Target, a DUF4358 domain-containing protein from Prevotellaceae: MKKILFTFIISVLALDMSAQIQRTFLGNVLAVSTYEEVRTNMRNKGYGISDLINKDCAVYSYIKFAGYNCEEAYFNFIDNKFSMVTFIFEETSIKDTDTFNSLKEKLISKYPDFKYEEKENVVLFYDKSTFLSLRNEISDSTAKYVLSISYWDFNLTKEKLLNDINKRNSNDEF

Starting minibinder, 78 residues: GKVTEGMTEDQIRRAFAAFHLYAARNMPKLYADVKKLKAEIGDPEEVRRAVSALYLEYGYGDEALDVAEAFLEEFRAE

Co-folded model of the target and the binder:
Amino acid sequence: MKKILFTFIISVLALDMSAQIQRTFLGNVLAVSTYEEVRTNMRNKGYGISDLINKDCAVYSYIKFAGYNCEEAYFNFIDNKFSMVTFIFEETSIKDTDTFNSLKEKLISKYPDFKYEEKENVVLFYDKSTFLSLRNEISDSTAKYVLSISYWDFNLTKEKLLNDINKRNSNDEF
Amino acid sequence: GKVTEGMTEDQIRRAFAAFHLYAARNMPKLYADVKKLKAEIGDPEEVRRAVSALYLEYGYGDEALDVAEAFLEEFRAE
């Protein structure tokens, strides 16, 4: 009986831990960290202050993520809470299918029981709190393929979007 | 009136997953436009305003809201 209860508890705990998409990035926590906390934490980790920092977006160049050197990382905020991060791995004139597939396989291996959607240049994973997308899509502005990973908080972005739709549709001017 | 009235949490999540894929297609263009603004504008306050305007246009402008409503309606019917 004690062995059976222990095995059941471990199995439940393991499933909970393996079923959650990552929400902490370089010490910054989705839906928790503020703009100032992100800036302070990134400076303390040796990343330079971004020239594009404002209340809605902080940008850092030459950042490391998951063992890769990224050209840029974009941190977005909603109501002064960290809502999304996008890591830009590379921008290339020729589509880098090998790197995309390598990253995809790593994500599938990390999240083997997750629902995901796949299109030619996009893989999307999600759970109840987090969306994760891997993309290798062409930028109309530069005509280069942008290889990136984004993580964003579902509740913050949902509430912001629904509030904006409701405000527009209510048309309370009358 | 609520735009999600009658929808389950799963329907809403799936509609937002579809909207995320739409929005994500625009993000490389948004970041390229931000880079152009930084290179062209020297005044930091003007850059901040321009970046905020681009973020609204690509994220939660009227066209993006129309797309989000369309996805919500699509998944409501399932």

The site spanned the target's strands and an adjoining helix. Binder helix 1 lay across the strands, from target Tyr126 and Phe131 to Tyr74 and the acidic Asp51, Glu72 and Glu91. The target helix, including Leu161, Ile165 and Arg168, met the binder's N-terminal loop and parts of all three of its helices. All structures were modeled, and every binding effect is a prediction rather than a measurement.

## Mutant 1: Arg13Gln

Given Arg13Gln, the mutant was expected to surpass the starting design in binding the target. In helix 1, Arg13 had rested against target Tyr126, Lys128, Phe131 and Phe154. Glutamine kept the aromatic contacts and hydrogen-bonded to target Lys115 and the Asp127 backbone, while binder Asp10 gained a salt bridge to Lys115. Removing a positive charge near lysines may have helped in this background. The mutant became the current lead.

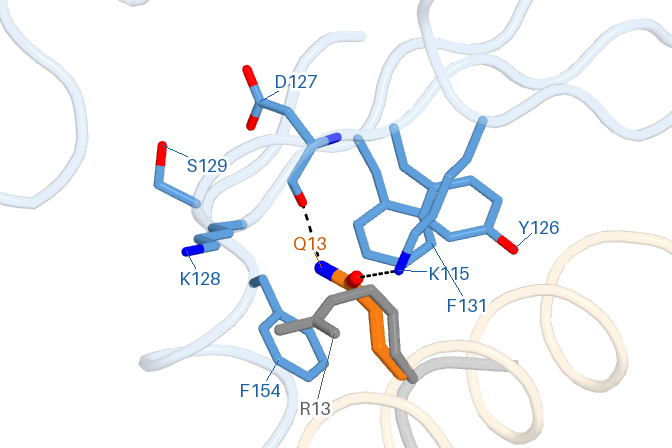
Arg13Gln, with the old side chain gray, the new one orange, and target residues including Lys115, Tyr126 and Asp127 blue. In every panel, a dashed line is a polar contact in that particular model; the discussion ignores those that don't recur across predictions.

## Mutant 2: Ala32Ile

In the Ala32Ile mutant, the predicted interaction was weakened. Ala32 in helix 1 had only grazed target Glu91, Ser139, Thr142 and Val146, and isoleucine found no lasting partner. The binder shifted and its Gln13 lost the bond to target Lys115, suggesting that this lead accommodated the bulk poorly.

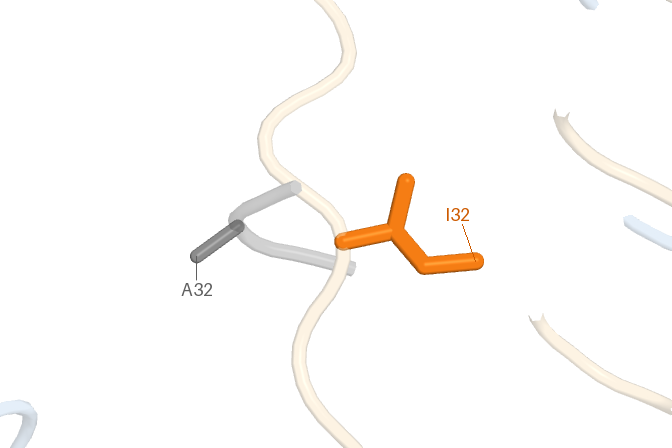
Ala32Ile, with the old binder superimposed on the new pose.

## Mutant 3: Phe19Val

Once Phe19Val was in the sequence, computed affinity was lower. The Phe19 ring had reached from helix 1 to target Leu161. Valine, although also hydrophobic, made no stable target contact and was probably too short to span the gap.

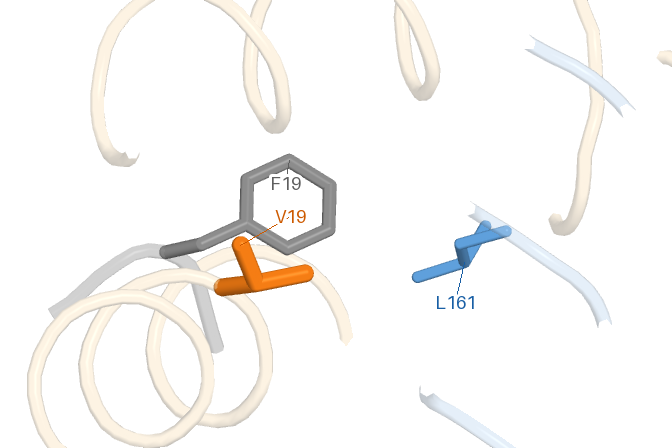
Phe19Val beside target Leu161.

## Mutant 4: Val34Arg

With Val34Arg, the mutant was expected to bind far better than the current lead. Valine in helix 1 had touched target Ile53. Arginine instead formed salt bridges with target Asp51 and Glu72 and a hydrogen bond to Tyr74, and binder Met27 settled against target Tyr74 and Thr86. A long, positive side chain appeared well matched to this acidic patch, and the change was carried forward.

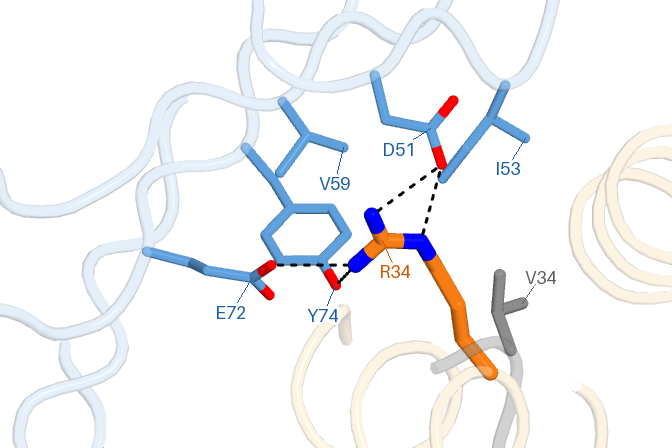
Val34Arg among target Asp51, Ile53, Val59, Glu72 and Tyr74.

## Mutant 5: Tyr31Pro

The modeled interaction was weakened in the Tyr31Pro mutant. Tyr31 in helix 1 had hydrogen-bonded to target Glu71 and lain against Glu72, Tyr74, Ile88, Glu91 and Val146. Proline retained only Tyr74 and Ile88. Losing the polar contacts was a likely cost, and proline, which lacks a backbone NH, may also have strained the helix.

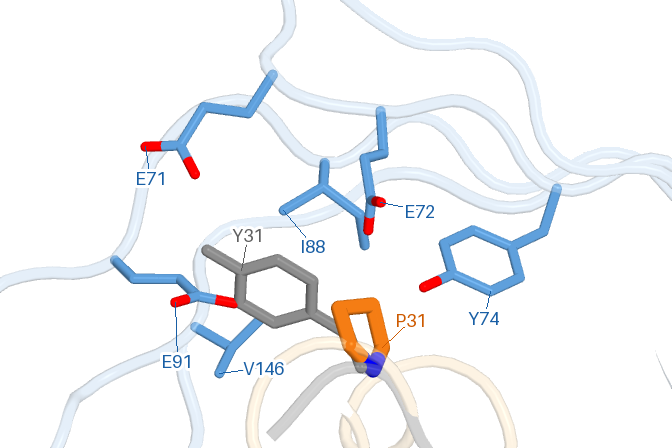
Tyr31Pro with target Glu71, Glu72, Tyr74 and Ile88.

## Mutant 6: Ala24Asn

With Ala24Asn in place, predicted affinity fell. Alanine in helix 1 had just brushed target Arg135, whereas asparagine hydrogen-bonded to both Ser133 and Arg135. These added contacts did not explain the decline, although stripping water from an amide can cost more than its new bonds repay.

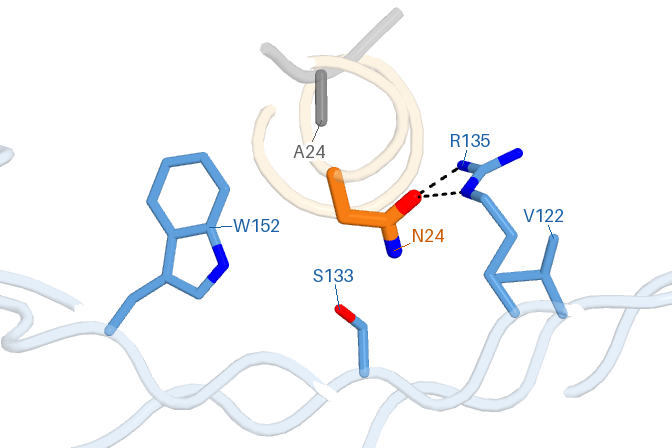
Ala24Asn near target Val122, Ser133, Arg135 and Trp152.

## Mutant 7: Tyr31Ile

Given Tyr31Ile, binding was expected to fall far short of the current lead's. Like proline, isoleucine kept target Tyr74 and Ile88 but gave up the Glu71 hydrogen bond and the contacts with Glu72, Glu91 and Val146. Hydrophobic contact alone thus seemed insufficient at a position bordered by carboxylates.

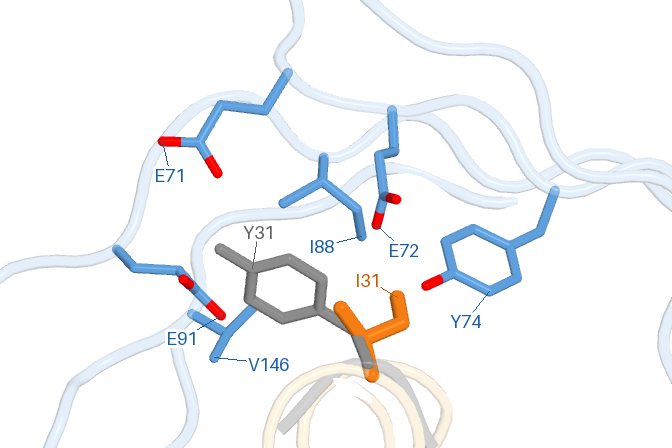
Tyr31Ile with target Glu71, Tyr74, Ile88 and Glu91.

## Mutant 8: Leu21Lys

In the Leu21Lys mutant, the computed interaction was greatly weakened. Leucine in helix 1 had nestled against target Glu118, Lys119 and Val122. Lysine lay against Leu124 instead, with a salt bridge to Glu117 and a hydrogen bond to Tyr126. Meanwhile, binder Asp10, Ile12 and Gln13 lost their contacts with target Lys115, Lys158 and Tyr126, respectively. Satisfying the new charge may have disturbed this whole end of the helix.

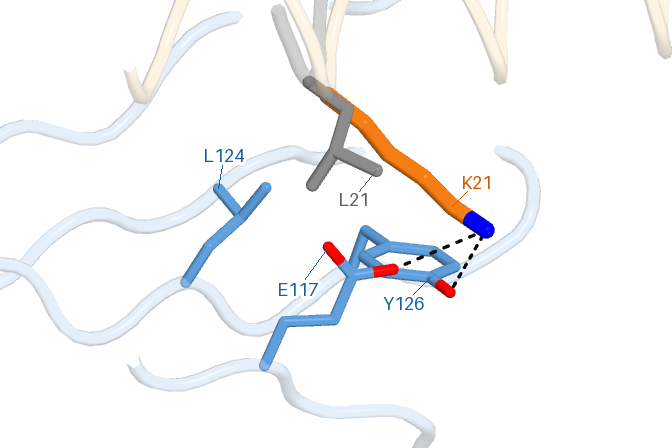
Leu21Lys with target Glu117, Leu124 and Tyr126, the old binder superimposed on the new pose.

## Mutant 9: Gly59Met

Once Gly59Met was introduced, predicted affinity was higher. Glycine in helix 2 had made only glancing contact with target Leu161. Methionine reached target Met84 and Trp152, and binder Tyr55 came to rest against target Asn76. The flexible, nonpolar side chain plausibly filled a hydrophobic space, and methionine also favors helices more than glycine does. This change joined Arg13Gln/Val34Arg in the current lead.

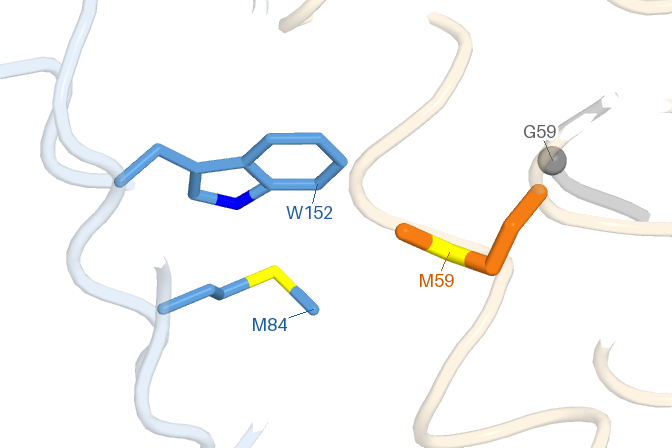
Gly59Met beside target Met84 and Trp152.

## Mutant 10: Lys36Arg

Given Lys36Arg, the mutant was expected to bind about as well as the current lead. Both side chains extended from helix 1 to target Ser141, so the exchange kept the same charge and partner. Lys36 was retained.

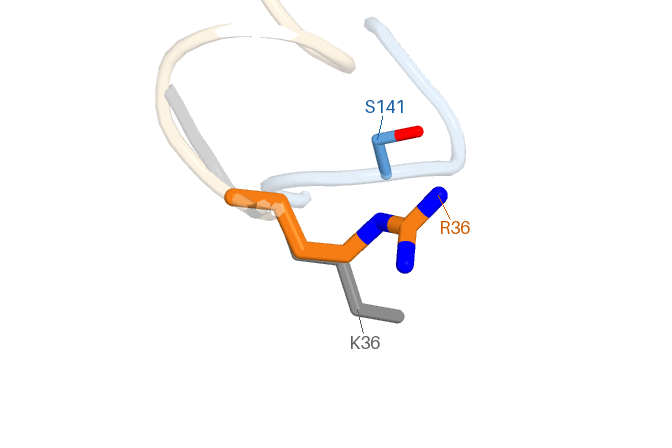
Lys36Arg beside target Ser141.

## Mutant 11: Gln13Arg

In the Gln13Arg mutant, which restored the starting residue, the predicted interaction was preserved. Arginine kept target Tyr126 and Phe154, trading the Asp127 backbone bond for contact with Lys128. Glutamine's earlier advantage therefore seemed to depend on context, perhaps because its bond to target Lys115 was already absent from this lead. Gln13 stayed.

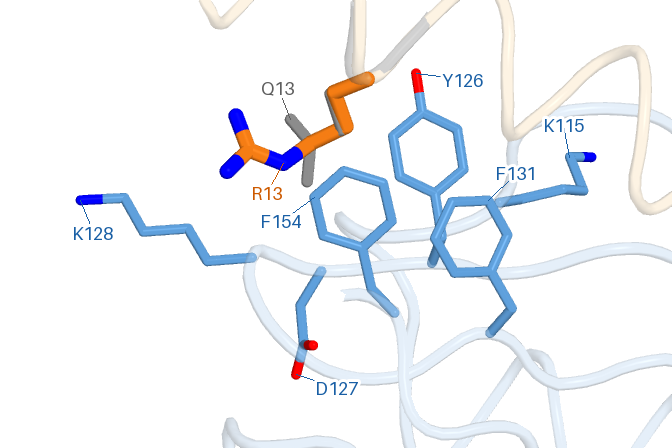
Gln13Arg among target Tyr126, Asp127, Lys128 and Phe154.

## Mutant 12: Asp62Trp

With Asp62Trp in the sequence, computed affinity was essentially unchanged. Aspartate in helix 3 had formed a salt bridge with target Arg168, and tryptophan lay against that same residue. Contact between ring and arginine may have offset the lost charge pair. The change was not adopted.

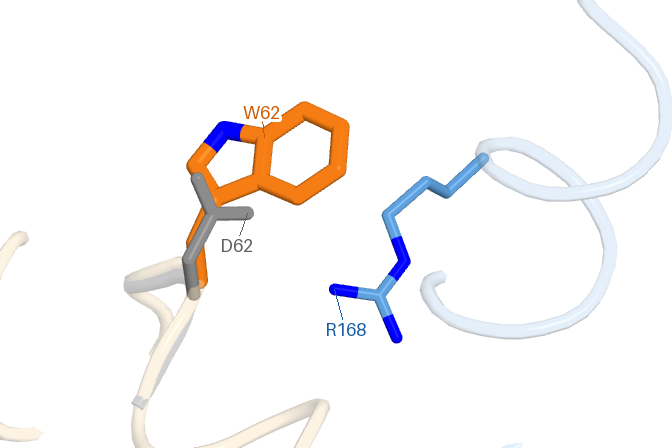
Asp62Trp beside target Arg168.

## Mutant 13: Arg34Leu

Carrying Arg34Leu, the mutant was expected to bind far more weakly than the current lead. Leucine touched target Tyr74 but could neither hydrogen-bond to it nor form the salt bridges with Asp51 and Glu72. Binder Tyr31 also lost its bond to target Glu71. Together with the valine result, this pointed to charge and reach as the needs of position 34.

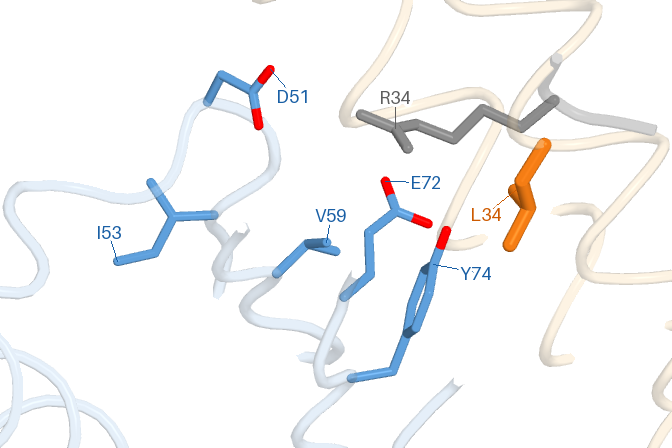
Arg34Leu with target Asp51, Glu72 and Tyr74.

## Mutant 14: Ala32Ile

When Ala32Ile was made in the lead bearing Arg34 and Met59, the modeled interaction was preserved. Alanine had skimmed target Ser139, Ser141 and Thr142, and this time isoleucine settled against Glu91, Thr142 and Val146. Losses nearby, including the hydrogen bond from binder Asp33 to target Ser141, may have canceled any benefit. Ala32 was kept.

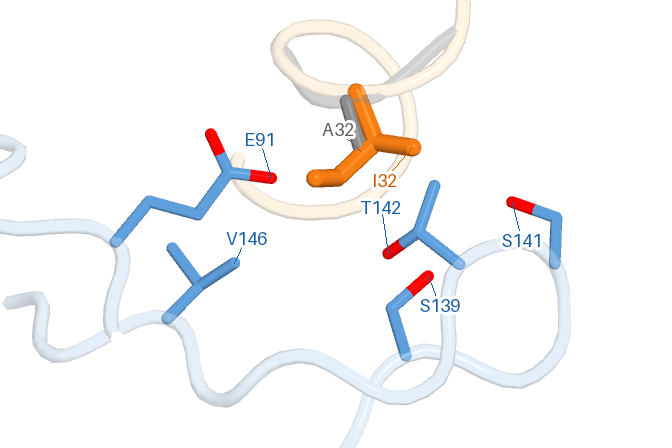
Ala32Ile near target Glu91, Ser141, Thr142 and Val146.

## Mutant 15: Glu9Lys

Once Glu9Lys was present, predicted affinity remained about the same. Glutamate in helix 1 had scarcely reached target Lys158, and lysine had no persistent partner. The position was probably too peripheral for charge reversal to matter, and Glu9 remained.

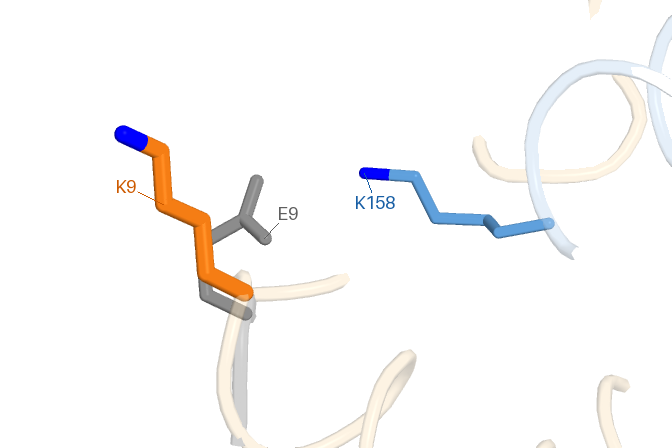
Glu9Lys near target Lys158.

## Mutant 16: Ala24Glu

Given Ala24Glu, the mutant was expected roughly to equal the current lead in binding. Where alanine had made only marginal contact, glutamate met target Val122, Leu124 and Ser133 and formed a salt bridge with Arg135. As with asparagine, new polar bonds brought no advantage, possibly because of the cost of burying a polar group. Alanine was retained.

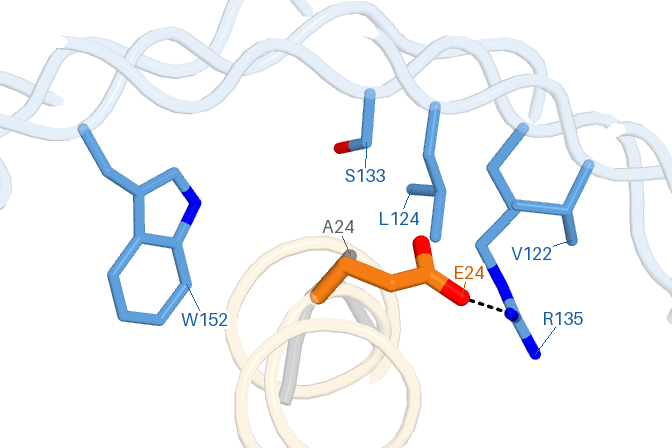
Ala24Glu among target Val122, Leu124, Ser133 and Arg135.

## Mutant 17: Tyr31Gln

In the Tyr31Gln mutant, the computed interaction was preserved. Glutamine lost target Glu91 and Val146 but still lay against Tyr74 and Ile88, and it hydrogen-bonded to Glu71 and Glu72. Set beside proline and isoleucine, this suggested that donating a hydrogen bond mattered more than having a ring. The lead kept Tyr31.

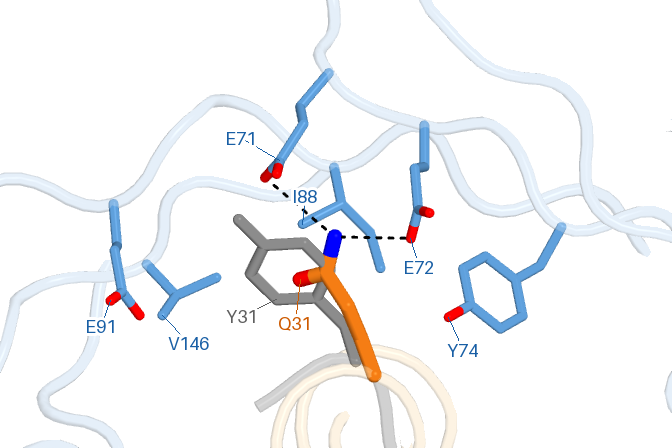
Tyr31Gln with target Glu71, Glu72, Tyr74 and Ile88.

## Overall design and target preferences

The best design was mutant 9, Arg13Gln/Val34Arg/Gly59Met, predicted to bind far better than the start and modeled with a confident interface.

Its sequence: GKVTEGMTEDQIQRAFAAFHLYAARNMPKLYADRKKLKAEIGDPEEVRRAVSALYLEYMYGDEALDVAEAFLEEFRAE

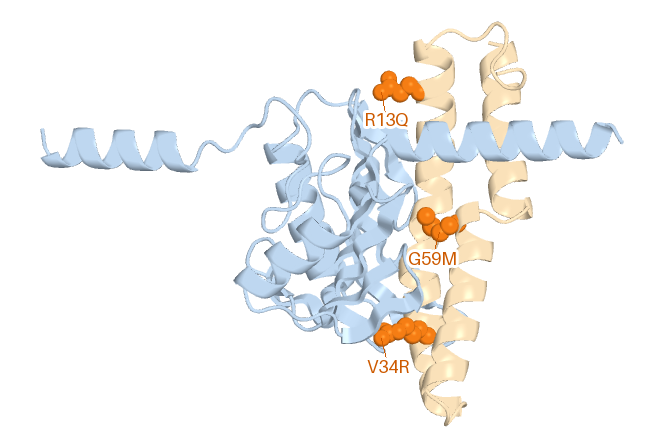
The final complex, with the target pale blue, the binder pale orange and the side chains of Arg13Gln/Val34Arg/Gly59Met as orange spheres.

The predictions favored a binder that met the target's acidic patch with a long, positive side chain at position 34, facing Asp51 and Glu72, and a hydrogen-bond donor such as tyrosine or glutamine at 31, facing Glu71. They also favored sizable nonpolar residues elsewhere: binder Phe19 against target Leu161, Leu21 near target Val122, and Met59 against target Met84 and Trp152. Glutamine at 13 helped only in the starting background, while binder positions 9, 36 and 62 tolerated the changes tried.

The models disfavored aliphatic residues at 31 or 34, proline at 31, a short side chain at 19 and lysine at 21. Alanine sufficed at 24 and 32, where larger residues were at best neutral even when they added contacts.